# Mutating an antibody Fv against a DIM6/NTAB family protein

The target, a conserved DIM6/NTAB family protein from Rhodobacterales: MTTPTSFDERAFRDALGRFATGVTIVTCNGPDGPMGITANSFASLSLDPPLVLWSPAKSSRRYEAFVNATEFAIHVASYDQLDLCRDFAKSAGGSSDTDWKQAATGCPYLEGGVARFMCKQHATFDGGDHTIIVGKVIDFQATEGSSLIFSNGKYVAG

The starting Fv: VH: EVQLVQSGAEVKKPGSSVKVSCKASGGTFSRYGISWVRQAPGQGLEWMGGIRLRSGITNYAQKFQGRVTITADESTSTAYMELSSLRSEDTAVYYCAREDLSDGLFDIWGQGTLVTVSS VL: NFMLTQPHSVSESPGKTVTISCTRSSGDIDLYYVYWYQQRPGSAPTTVIYRDNKRPSGVPDRFSGSIDSSSNSASLTISGLKTEDEADYYCQSYDVDTNVHVFGGGTKLTVL

The predicted pose of the binder on its target:
Amino acid sequence: MTTPTSFDERAFRDALGRFATGVTIVTCNGPDGPMGITANSFASLSLDPPLVLWSPAKSSRRYEAFVNATEFAIHVASYDQLDLCRDFAKSAGGSSDTDWKQAATGCPYLEGGVARFMCKQHATFDGGDHTIIVGKVIDFQATEGSSLIFSNGKYVAG
Amino acid sequence: EVQLVQSGAEVKKPGSSVKVSCKASGGTFSRYGISWVRQAPGQGLEWMGGIRLRSGITNYAQKFQGRVTITADESTSTAYMELSSLRSEDTAVYYCAREDLSDGLFDIWGQGTLVTVSS
Amino acid sequence: NFMLTQPHSVSESPGKTVTISCTRSSGDIDLYYVYWYQQRPGSAPTTVIYRDNKRPSGVPDRFSGSIDSSSNSASLTISGLKTEDEADYYCQSYDVDTNVHVFGGGTKLTVL
């Protein structure tokens, strides 16, 4: 059924879920302090210049903070961060005991995980009900660990 | 010690407006907002809306959109809720509550303000 | 949008265990934090459970919260009931992306 060109949304989401992804927490400074959001839309984009991307939903109250952020950090979650990822799916501050770190530039970040990318906003593009945010990576690190994977609507170890 | 102290009880006629104040004292509010929750006699709790104290950003429940205005004065640490076009069914105790903006918890509540709307 | 449904009242004897349910009418309850508040007559509410299953400092460990995904519901469980537990109990759900708060209808707990 394609009228008004719509798909069956449940079937479409199910099909999209067949593509396994890592899980990330993206952080920036918000109007009320440091904030984060759990996302599985992370992708690499370019090695030269070093670019990555992710896509917040326009309907999210967190959207305006991220689309306007000049700097942000992307954290590739380890499996032992499952609860942290659930917290940042449900809240902007994670929890009242979240141990926020701050880069020299003022950008907030979190310790742990298997990788972290410190980014300056490079560009934004309209993505329908999302905005694609492209980050230029200014610093990164990687750490040994088991990645958190999102597959078929479930979190699993990588 | 953090406290929220509300203004006193009010008696109003239908069609008028009421403005209730909520003064915060003690503690840090940088990660907090003030939400307003009402409770009609013998009824449950109903969220009306809230304001983030640092940024001034507001959000309102759909039921009250257009009738409620929530403001804050950071210099006095006071939030205000104004409800217009009052009806008899707006008779209720109006609570302010401190909202932890990280997760939406209402951790500290004011004592409540009774607003009676009678003809 | 959605409703949170609680039983109107529950009662149980001192020393026993009671469970108060909170069923979400639409949307997956696992996608949102659930909070529980206690309200005694004439008093403002106070928090007994936050973020599904956590207790604030000062709340006894006989209060616990849980989520049941299969019934799309949250539960407040109070074990070792005491007469001081007699109160109204409200669940609440919060959506961080819309900043919408919804309360359940409330449950009157009587300790007989």
């Amino acid at each position: 059924m394609t009228t008004p060109t719509s798909f069956d949304e449940r079937a479409f989401r199910d099909a999209l879920g067949r593509f396994a992804t890592g899980v990330t927490i993206v952080t920036c400074n918000g109007p009320d302090g440091p904030m984060g959001i759990t996302a599985n839309s992370f992708a690499s984009l370019s090695l030269d210049p070093p670019l990555v991307l992710w896509s917040p939903a326009k309907s999210s109250r967190r959207y305006e903070a991220f689309v306007n952020a000049t700097e942000f950090a992307i954290h590739v979650a380890s499996y032992d961060q499952l609860d942290l990822c659930r917290d940042f799916a449900k809240s902007a501050g994670g929890s009242s005991d979240t141990d926020w770190k701050q880069a020299a530039t003022g950008c907030p970040y979190l310790e742990g995980g298997v990788a972290r990318f410190m980014c300056k906003q490079h560009a934004t593009f309209d993505g329908g009900d999302h905005t694609i945010i492209v980050g230029k990576v200014i610093d990164f690190q990687a750490t040994e660990g088991s990645s958190l994977i999102f597959s078929n609507g479930k979190y699993v170890a990588g | 010690e953090v406290q929220l102290v509300q203004s006193g009880a009010e008696v109003k006629k239908p069609g008028s407006s009421v403005k209730v104040s909520c003064k915060a004292s003690g503690g840090t509010f940088s990660r907090y907002g003030i939400s307003w929750v009402r409770q009609a006699p013998g009824q449950g709790l109903e969220w009306m809306g809230g304001i983030r104290l640092r940024s001034g950003i507001t959000n309102y429940a759909q039921k009250f959109q257009g009738r409620v205005t929530i403001t804050a004065d950071e210099s006095t640490s006071t939030a205000y809720m104004e409800l217009s076009s009052l009806r008899s069914e707006d008779t209720a105790v109006y609570y302010c509550a401190r909202e932890d903006l990280s997760d939406g918890l209402f951790d500290i509540w004011g004592q409540g303000t009774l607003v009676t709307v009678s003809s | 949008n959605f409703m949170l449904t609680q039983p109107h009242s529950v009662s149980e004897s001192p020393g026993k265990t009671v469970t108060i349910s909170c069923t979400r009418s639409s949307g997956d309850i696992d996608l949102y934090y659930v909070y529980w508040y206690q309200q005694r007559p004439g008093s403002a509410p106070t928090t007994v459970i936050y973020r599904d299953n956590k207790r604030p400092s000062g709340v006894p460990d006989r209060f616990s919260g849980s989520i049941d995904s299969s019934s799309n519901s949250a539960s407040l469980t109070i074990s070792g009931l005491k007469t001081e537990d007699e109160a109204d109990y409200y669940c609440q759900s919060y959506d961080v992306d819309t900043n919408v708060h919804v309360f359940g209808g409330g449950t009157k707990l009587t300790v007989l």

The site centered on three target loops, around D32, R61 and S91, and a helix carrying R86 and K90. Binder residues are labeled heavy or light, unlabeled residues are the target's, and numbering is sequential along each chain. Every complex was a computed model, and every binding outcome a prediction drawn from it.

## Heavy S55Y, light D30W and Y33W

Mutating heavy S to Y at position 55, light D to W at 30 and light Y to W at 33 made predicted binding far weaker. The original residues had hydrogen-bonded to D32, K90 and D87, respectively. Larger rings may have crowded these contacts, but no reliable pose emerged to confirm it.

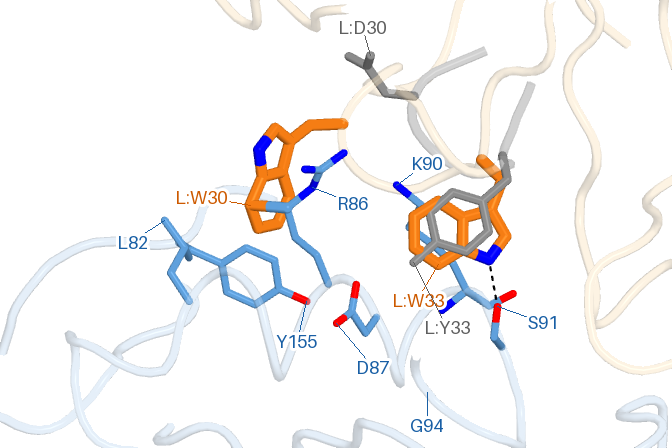
Light Y33W and D30W near R86, D87 and K90, with old side chains gray, new ones orange and target residues blue. Only one of the repeated predictions is pictured each time, with dashes for its possible hydrogen bonds; only those that persist from model to model count as bonds in the text.

## Heavy S102Y, light D30E and L31W

With heavy S to Y at position 102, light D to E at 30 and light L to W at 31, the Fv was predicted to bind more tightly, and all three were kept. Heavy Y102 gave up backbone hydrogen bonds but lay against G93 and S95. The longer light E30 reached R86 for a salt bridge, while light W31 rested on A89 and Y155, where leucine had only grazed K90. Any of these could have contributed.

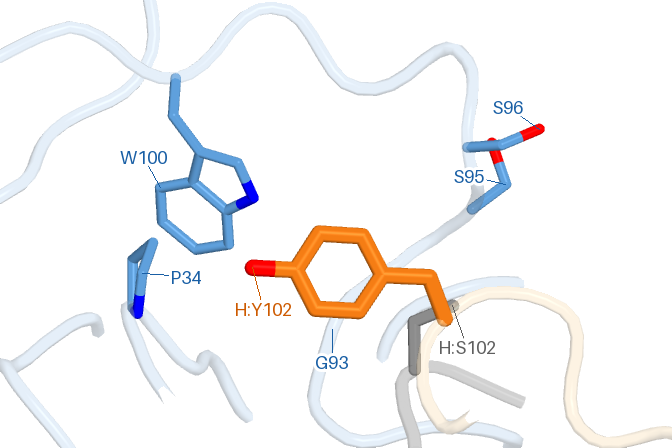
Heavy S102Y near P34, G93 and S95.

## Heavy R54H, Y102Q and D103H, light Y33H

Heavy R to H at position 54, Y to Q at 102 and D to H at 103, plus light Y to H at 33, gave much weaker predicted binding. The replaced residues had touched D32, D87, K90 and the G93 to S96 loop. The variant could not be placed reliably, leaving the cause open.

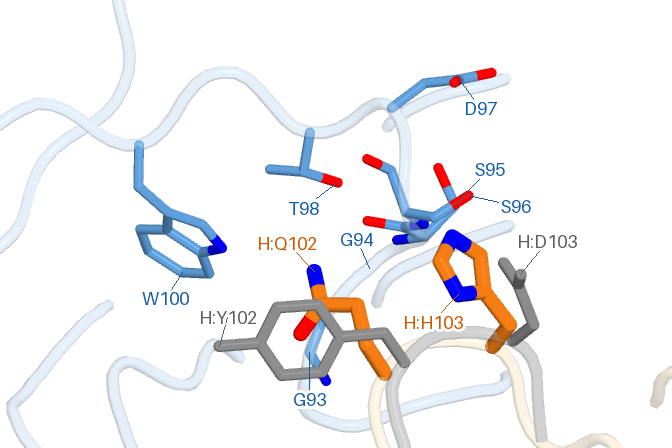
Heavy Y102Q and D103H, laid onto the earlier pose, near G93, S95 and S96.

## Heavy R52I, light E30G, W31L and Y32F

This variant combined heavy R to I at position 52 with light E to G at 30, W to L at 31 and Y to F at 32, and was predicted to bind far more weakly. Its pose was uncertain. Removing the side chains that paired with D32 and R86, along with the tryptophan, plausibly cost too much at once.

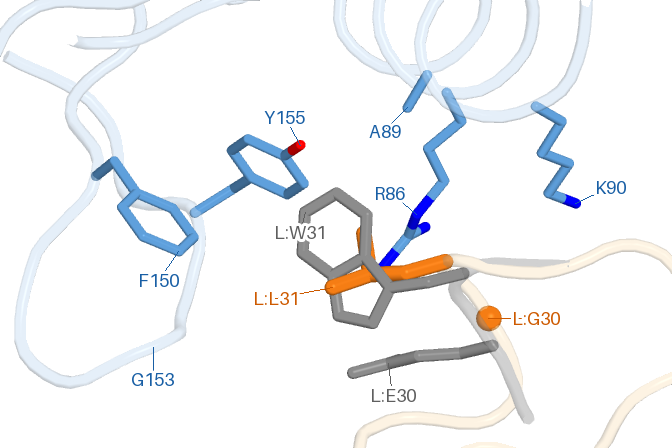
Light W31L and E30G near R86, A89 and Y155.

## Light N99D

Light N to D at position 99 made predicted binding far tighter and was carried forward. Both side chains lay against R61, so the contacts alone did not explain the size of the gain. Aspartate adds a negative charge with little change in shape, which probably suited the arginine.

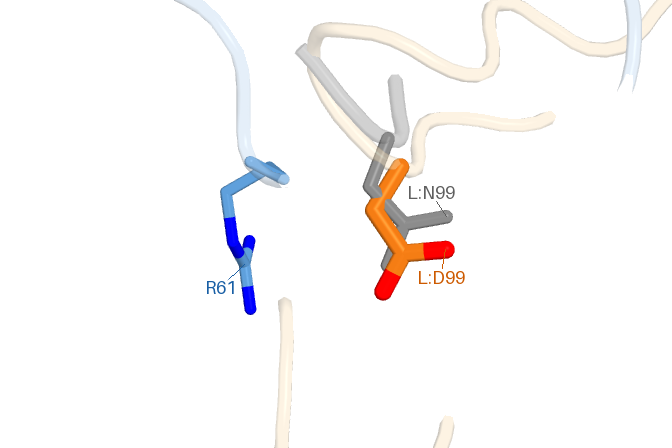
Light N99D beside R61.

## Light Y94F

The variant with light Y to F at position 94 was predicted to bind more weakly. Either ring only brushed K90. Elsewhere, heavy L101 regained contact with D32 and heavy Y102 lost S95, but nothing clearly explained why the hydroxyl mattered.

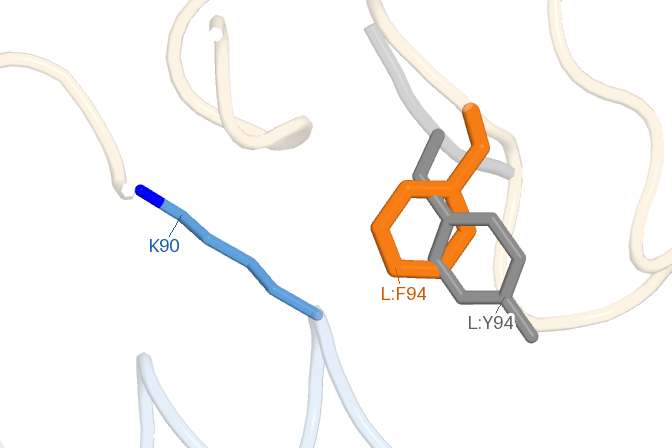
Light Y94F near K90.

## Heavy R52Y, light D52Q

Predicted binding fell sharply with heavy R to Y at position 52 and light D to Q at 52. The old residues had formed salt bridges with D32 and K90, respectively, which neutral replacements cannot do. No dependable pose emerged, and neither mutation could be singled out.

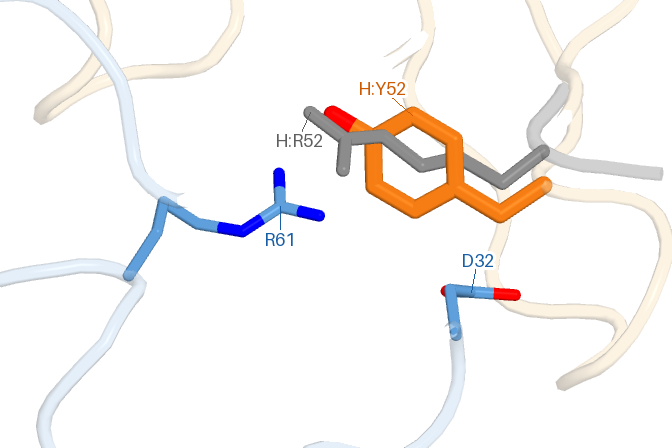
Heavy R52Y near D32 and R61.

## Heavy R52I, light T98I

Heavy R to I at position 52 with light T to I at 98 was predicted to bind more tightly, becoming the best design so far. The pose shifted: heavy I52 settled against R61, and heavy R31 took over the salt bridge to D32. Removing a positive charge near R61 may have relieved repulsion. Light I98 only skimmed S59.

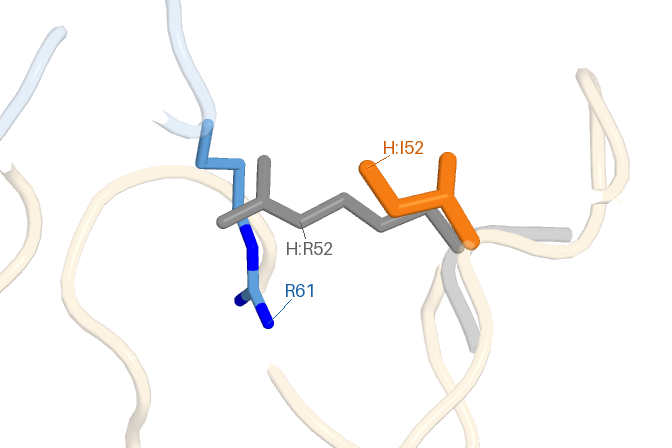
Heavy R52I beside R61, with the old binder laid onto the new pose.

## Heavy L101N, light Y94F

Heavy L to N at position 101 and light Y to F at 94 tightened predicted binding, and both were retained. Where leucine had simply leaned on R61, heavy N101 hydrogen-bonded to D32 and, through its backbone, to R61. Light F94 lost a hydrogen bond to R61 but stayed against it. Since that mutation had hurt alone, the asparagine or the shifted pose may have made the difference.

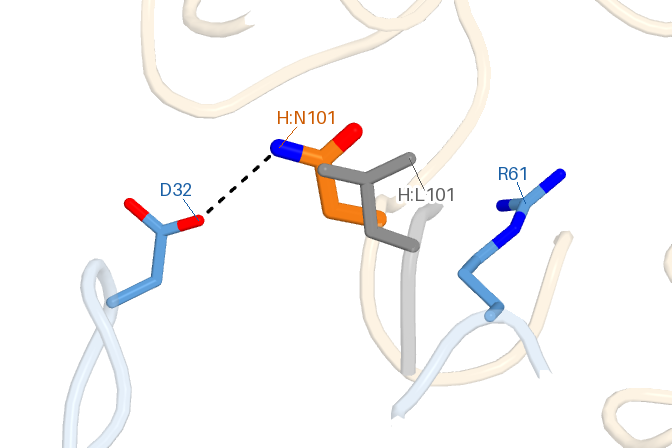
Heavy L101N near D32 and R61.

## Heavy Y102L, light D99E

After heavy Y to L at position 102 and light D to E at 99, the Fv was predicted to bind much more weakly. Heavy Y102 had by now been hydrogen-bonding to the backbone of D32 and G33 while covering M35, A92 and G93. Leucine, lacking both ring and hydroxyl, hardly reached the target. Light E99 preserved the salt bridge to R61, making the lost tyrosine the likelier cause.

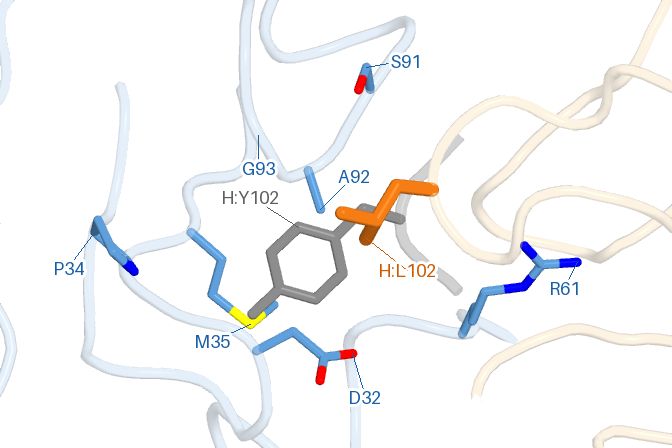
Heavy Y102L near D32, M35 and A92.

## Heavy R54Y, Y102N and D103T, light D97T

Far weaker predicted binding followed heavy R to Y at position 54, Y to N at 102 and D to T at 103, with light D to T at 97. Besides the well-seated tyrosine, this removed the charges pairing heavy R54 with D32 and light D97 with R62. The new contacts were too uncertain to interpret.

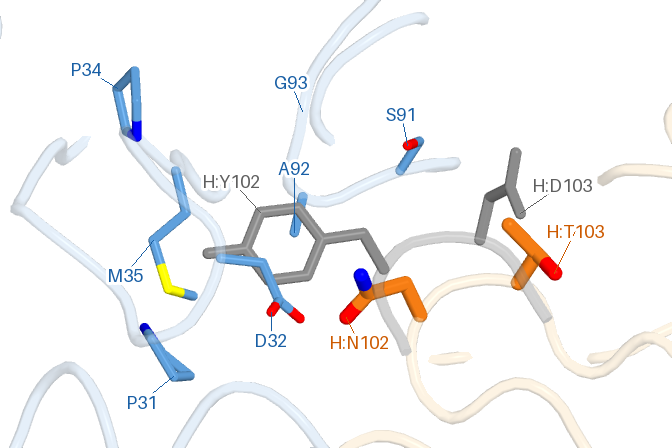
Heavy Y102N and D103T near M35, S91 and A92.

## Light W31L, F94Y and D99N

Restoring starting residues through light W to L at position 31, F to Y at 94 and D to N at 99 greatly weakened predicted binding. Light W31 had covered L82, R86, A89 and Y155, whereas leucine merely grazed K90. R61 also lost its salt bridge to light position 99 and its hydrogen bonds to the heavy backbone. Both patches probably contributed.

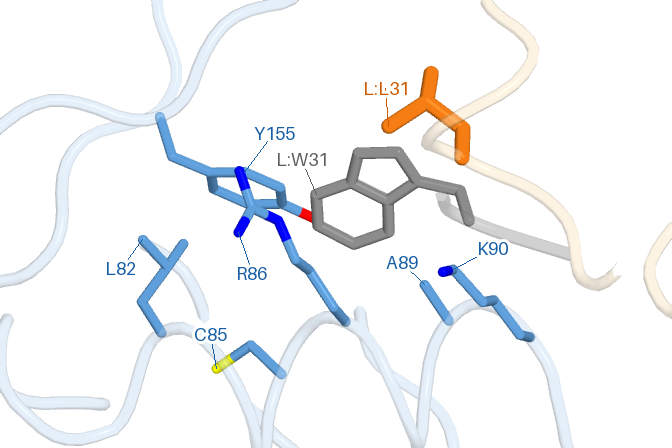
Light W31L near L82, R86, A89 and Y155.

## Heavy R54S, light V96G

Heavy R to S at position 54 and light V to G at 96 left predicted binding about the same and were not kept. Heavy S54 replaced the salt bridge to D32 with a hydrogen bond. Light G96 lost contact with R62 but held its backbone bond to R61, which may explain the tolerance.

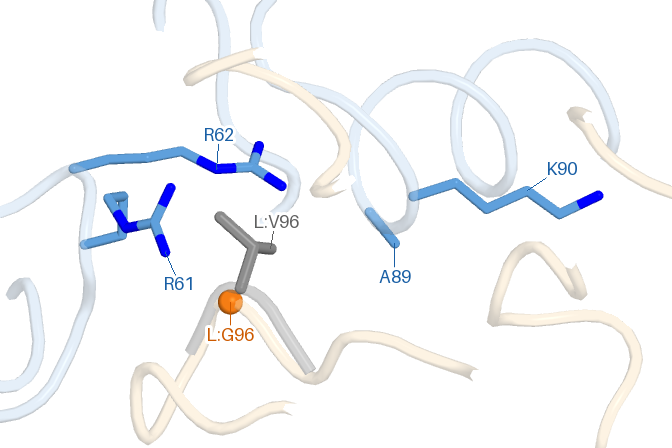
Light V96G near R61 and R62.

## Heavy Y102T, light E30W

The pairing of heavy Y to T at position 102 with light E to W at 30 was predicted to bind far more weakly. No trustworthy pose resulted. Threonine was probably too short to span the loops as tyrosine had, and tryptophan could not form glutamate's salt bridge with R86.

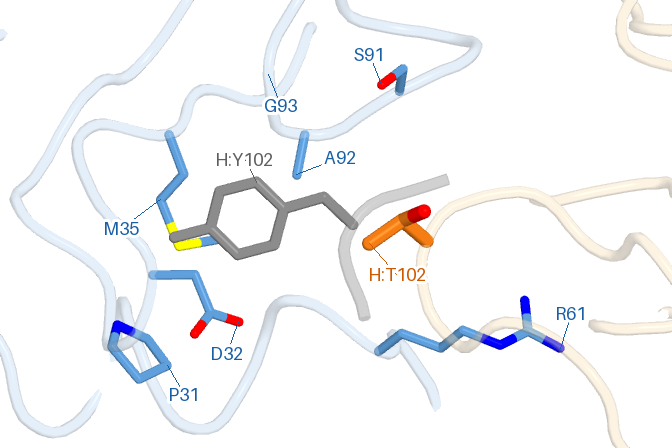
Heavy Y102T near D32, M35 and G93.

## Heavy S30R, G33A and E99D, light V96L

Heavy S to R at position 30, G to A at 33 and E to D at 99, with light V to L at 96, gave tighter predicted binding and a new best design so far. Light L96 kept the backbone bond and extended its packing from R62 to R61, K90 and S91. Heavy D99 maintained a salt bridge to R61, heavy A33 scarcely met that residue, and heavy R30 had no consistent contact. The leucine offered the most visible explanation, but was not tested alone.

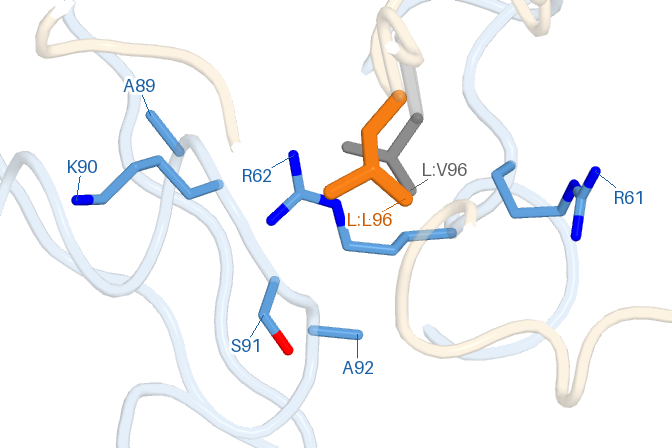
Light V96L near R61, R62, K90 and S91.

## Heavy R31H, light Y33E, F94Q and L96E

Predicted binding was much weaker with heavy R to H at position 31 and light Y to E at 33, F to Q at 94 and L to E at 96. The pose moved, heavy H31 nearly lost D32, and light Q94 and E96 made no lasting contact. Despite the nearby positive charges, these two light positions apparently gained nothing from polar side chains.

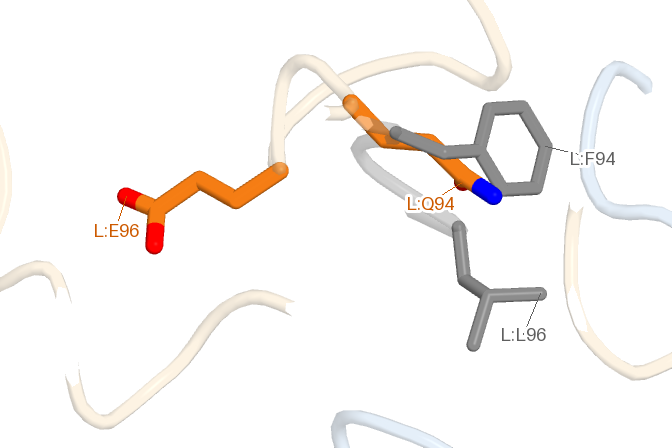
Light L96E and F94Q, with the old binder laid onto the new pose and no target residue close enough to draw.

## Heavy I57L, light Y33F, D97P and I98D

A variant carrying heavy I to L at position 57 and light Y to F at 33, D to P at 97 and I to D at 98 was predicted to bind far more weakly. Light D97 had held S59 and S60 through its backbone and R62 through its charge. Proline, with neither a backbone NH nor a charge, lost them all. Heavy L57 moved from E64 to S59 and light F33 lost S91. A new salt bridge from light D98 to R13 evidently did not compensate.

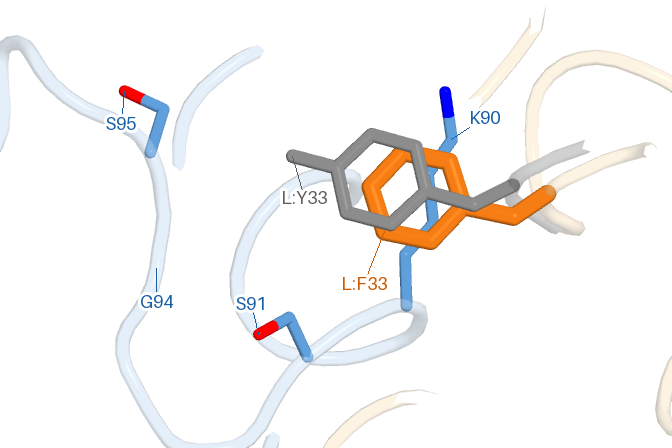
Light Y33F near K90 and S91.

## What this target wants from a binder

The best design overall came from the variant that added heavy R30, A33 and D99 with light L96. It was predicted to bind far more tightly than the start, with a confidently modeled interface.

Its sequence: VH: EVQLVQSGAEVKKPGSSVKVSCKASGGTFRRYAISWVRQAPGQGLEWMGGIILRSGITNYAQKFQGRVTITADESTSTAYMELSSLRSEDTAVYYCARDDNYDGLFDIWGQGTLVTVSS VL: NFMLTQPHSVSESPGKTVTISCTRSSGDIEWYYVYWYQQRPGSAPTTVIYRDNKRPSGVPDRFSGSIDSSSNSASLTISGLKTEDEADYYCQSFDLDIDVHVFGGGTKLTVL

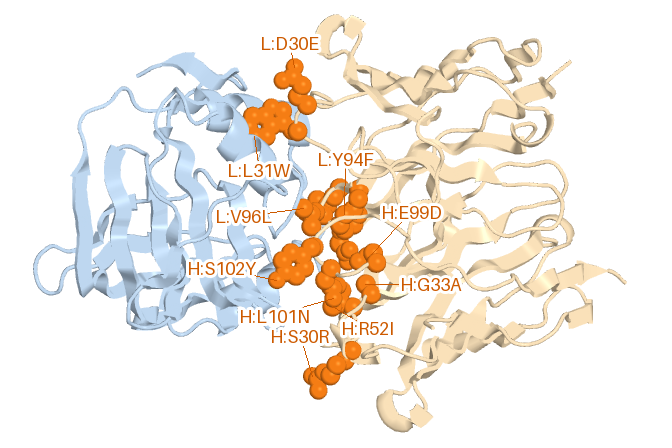
The final complex, with the target pale blue, the binder pale orange and side chains that differ from the start as orange spheres.

The predictions favored surrounding R61 with aspartates at heavy 99 and light 99, a hydrogen-bonding asparagine at heavy 101, and nonpolar side chains at heavy 52, light 94 and light 96. Acids at light 30, 52 and 97 matched R86, K90 and R62, respectively. Large aromatics were preferred at heavy 102, where tyrosine linked the G33 and A92 loops, and at light 31, where tryptophan covered the patch around A89 and Y155.

The predictions argued against shrinking those aromatics, neutralizing the light-chain acids, replacing light Y33 against K90 or putting proline at light 97. Most of those warnings came from combined mutations, so the cleanest single lesson was the benefit of a negative charge at light 99, beside R61.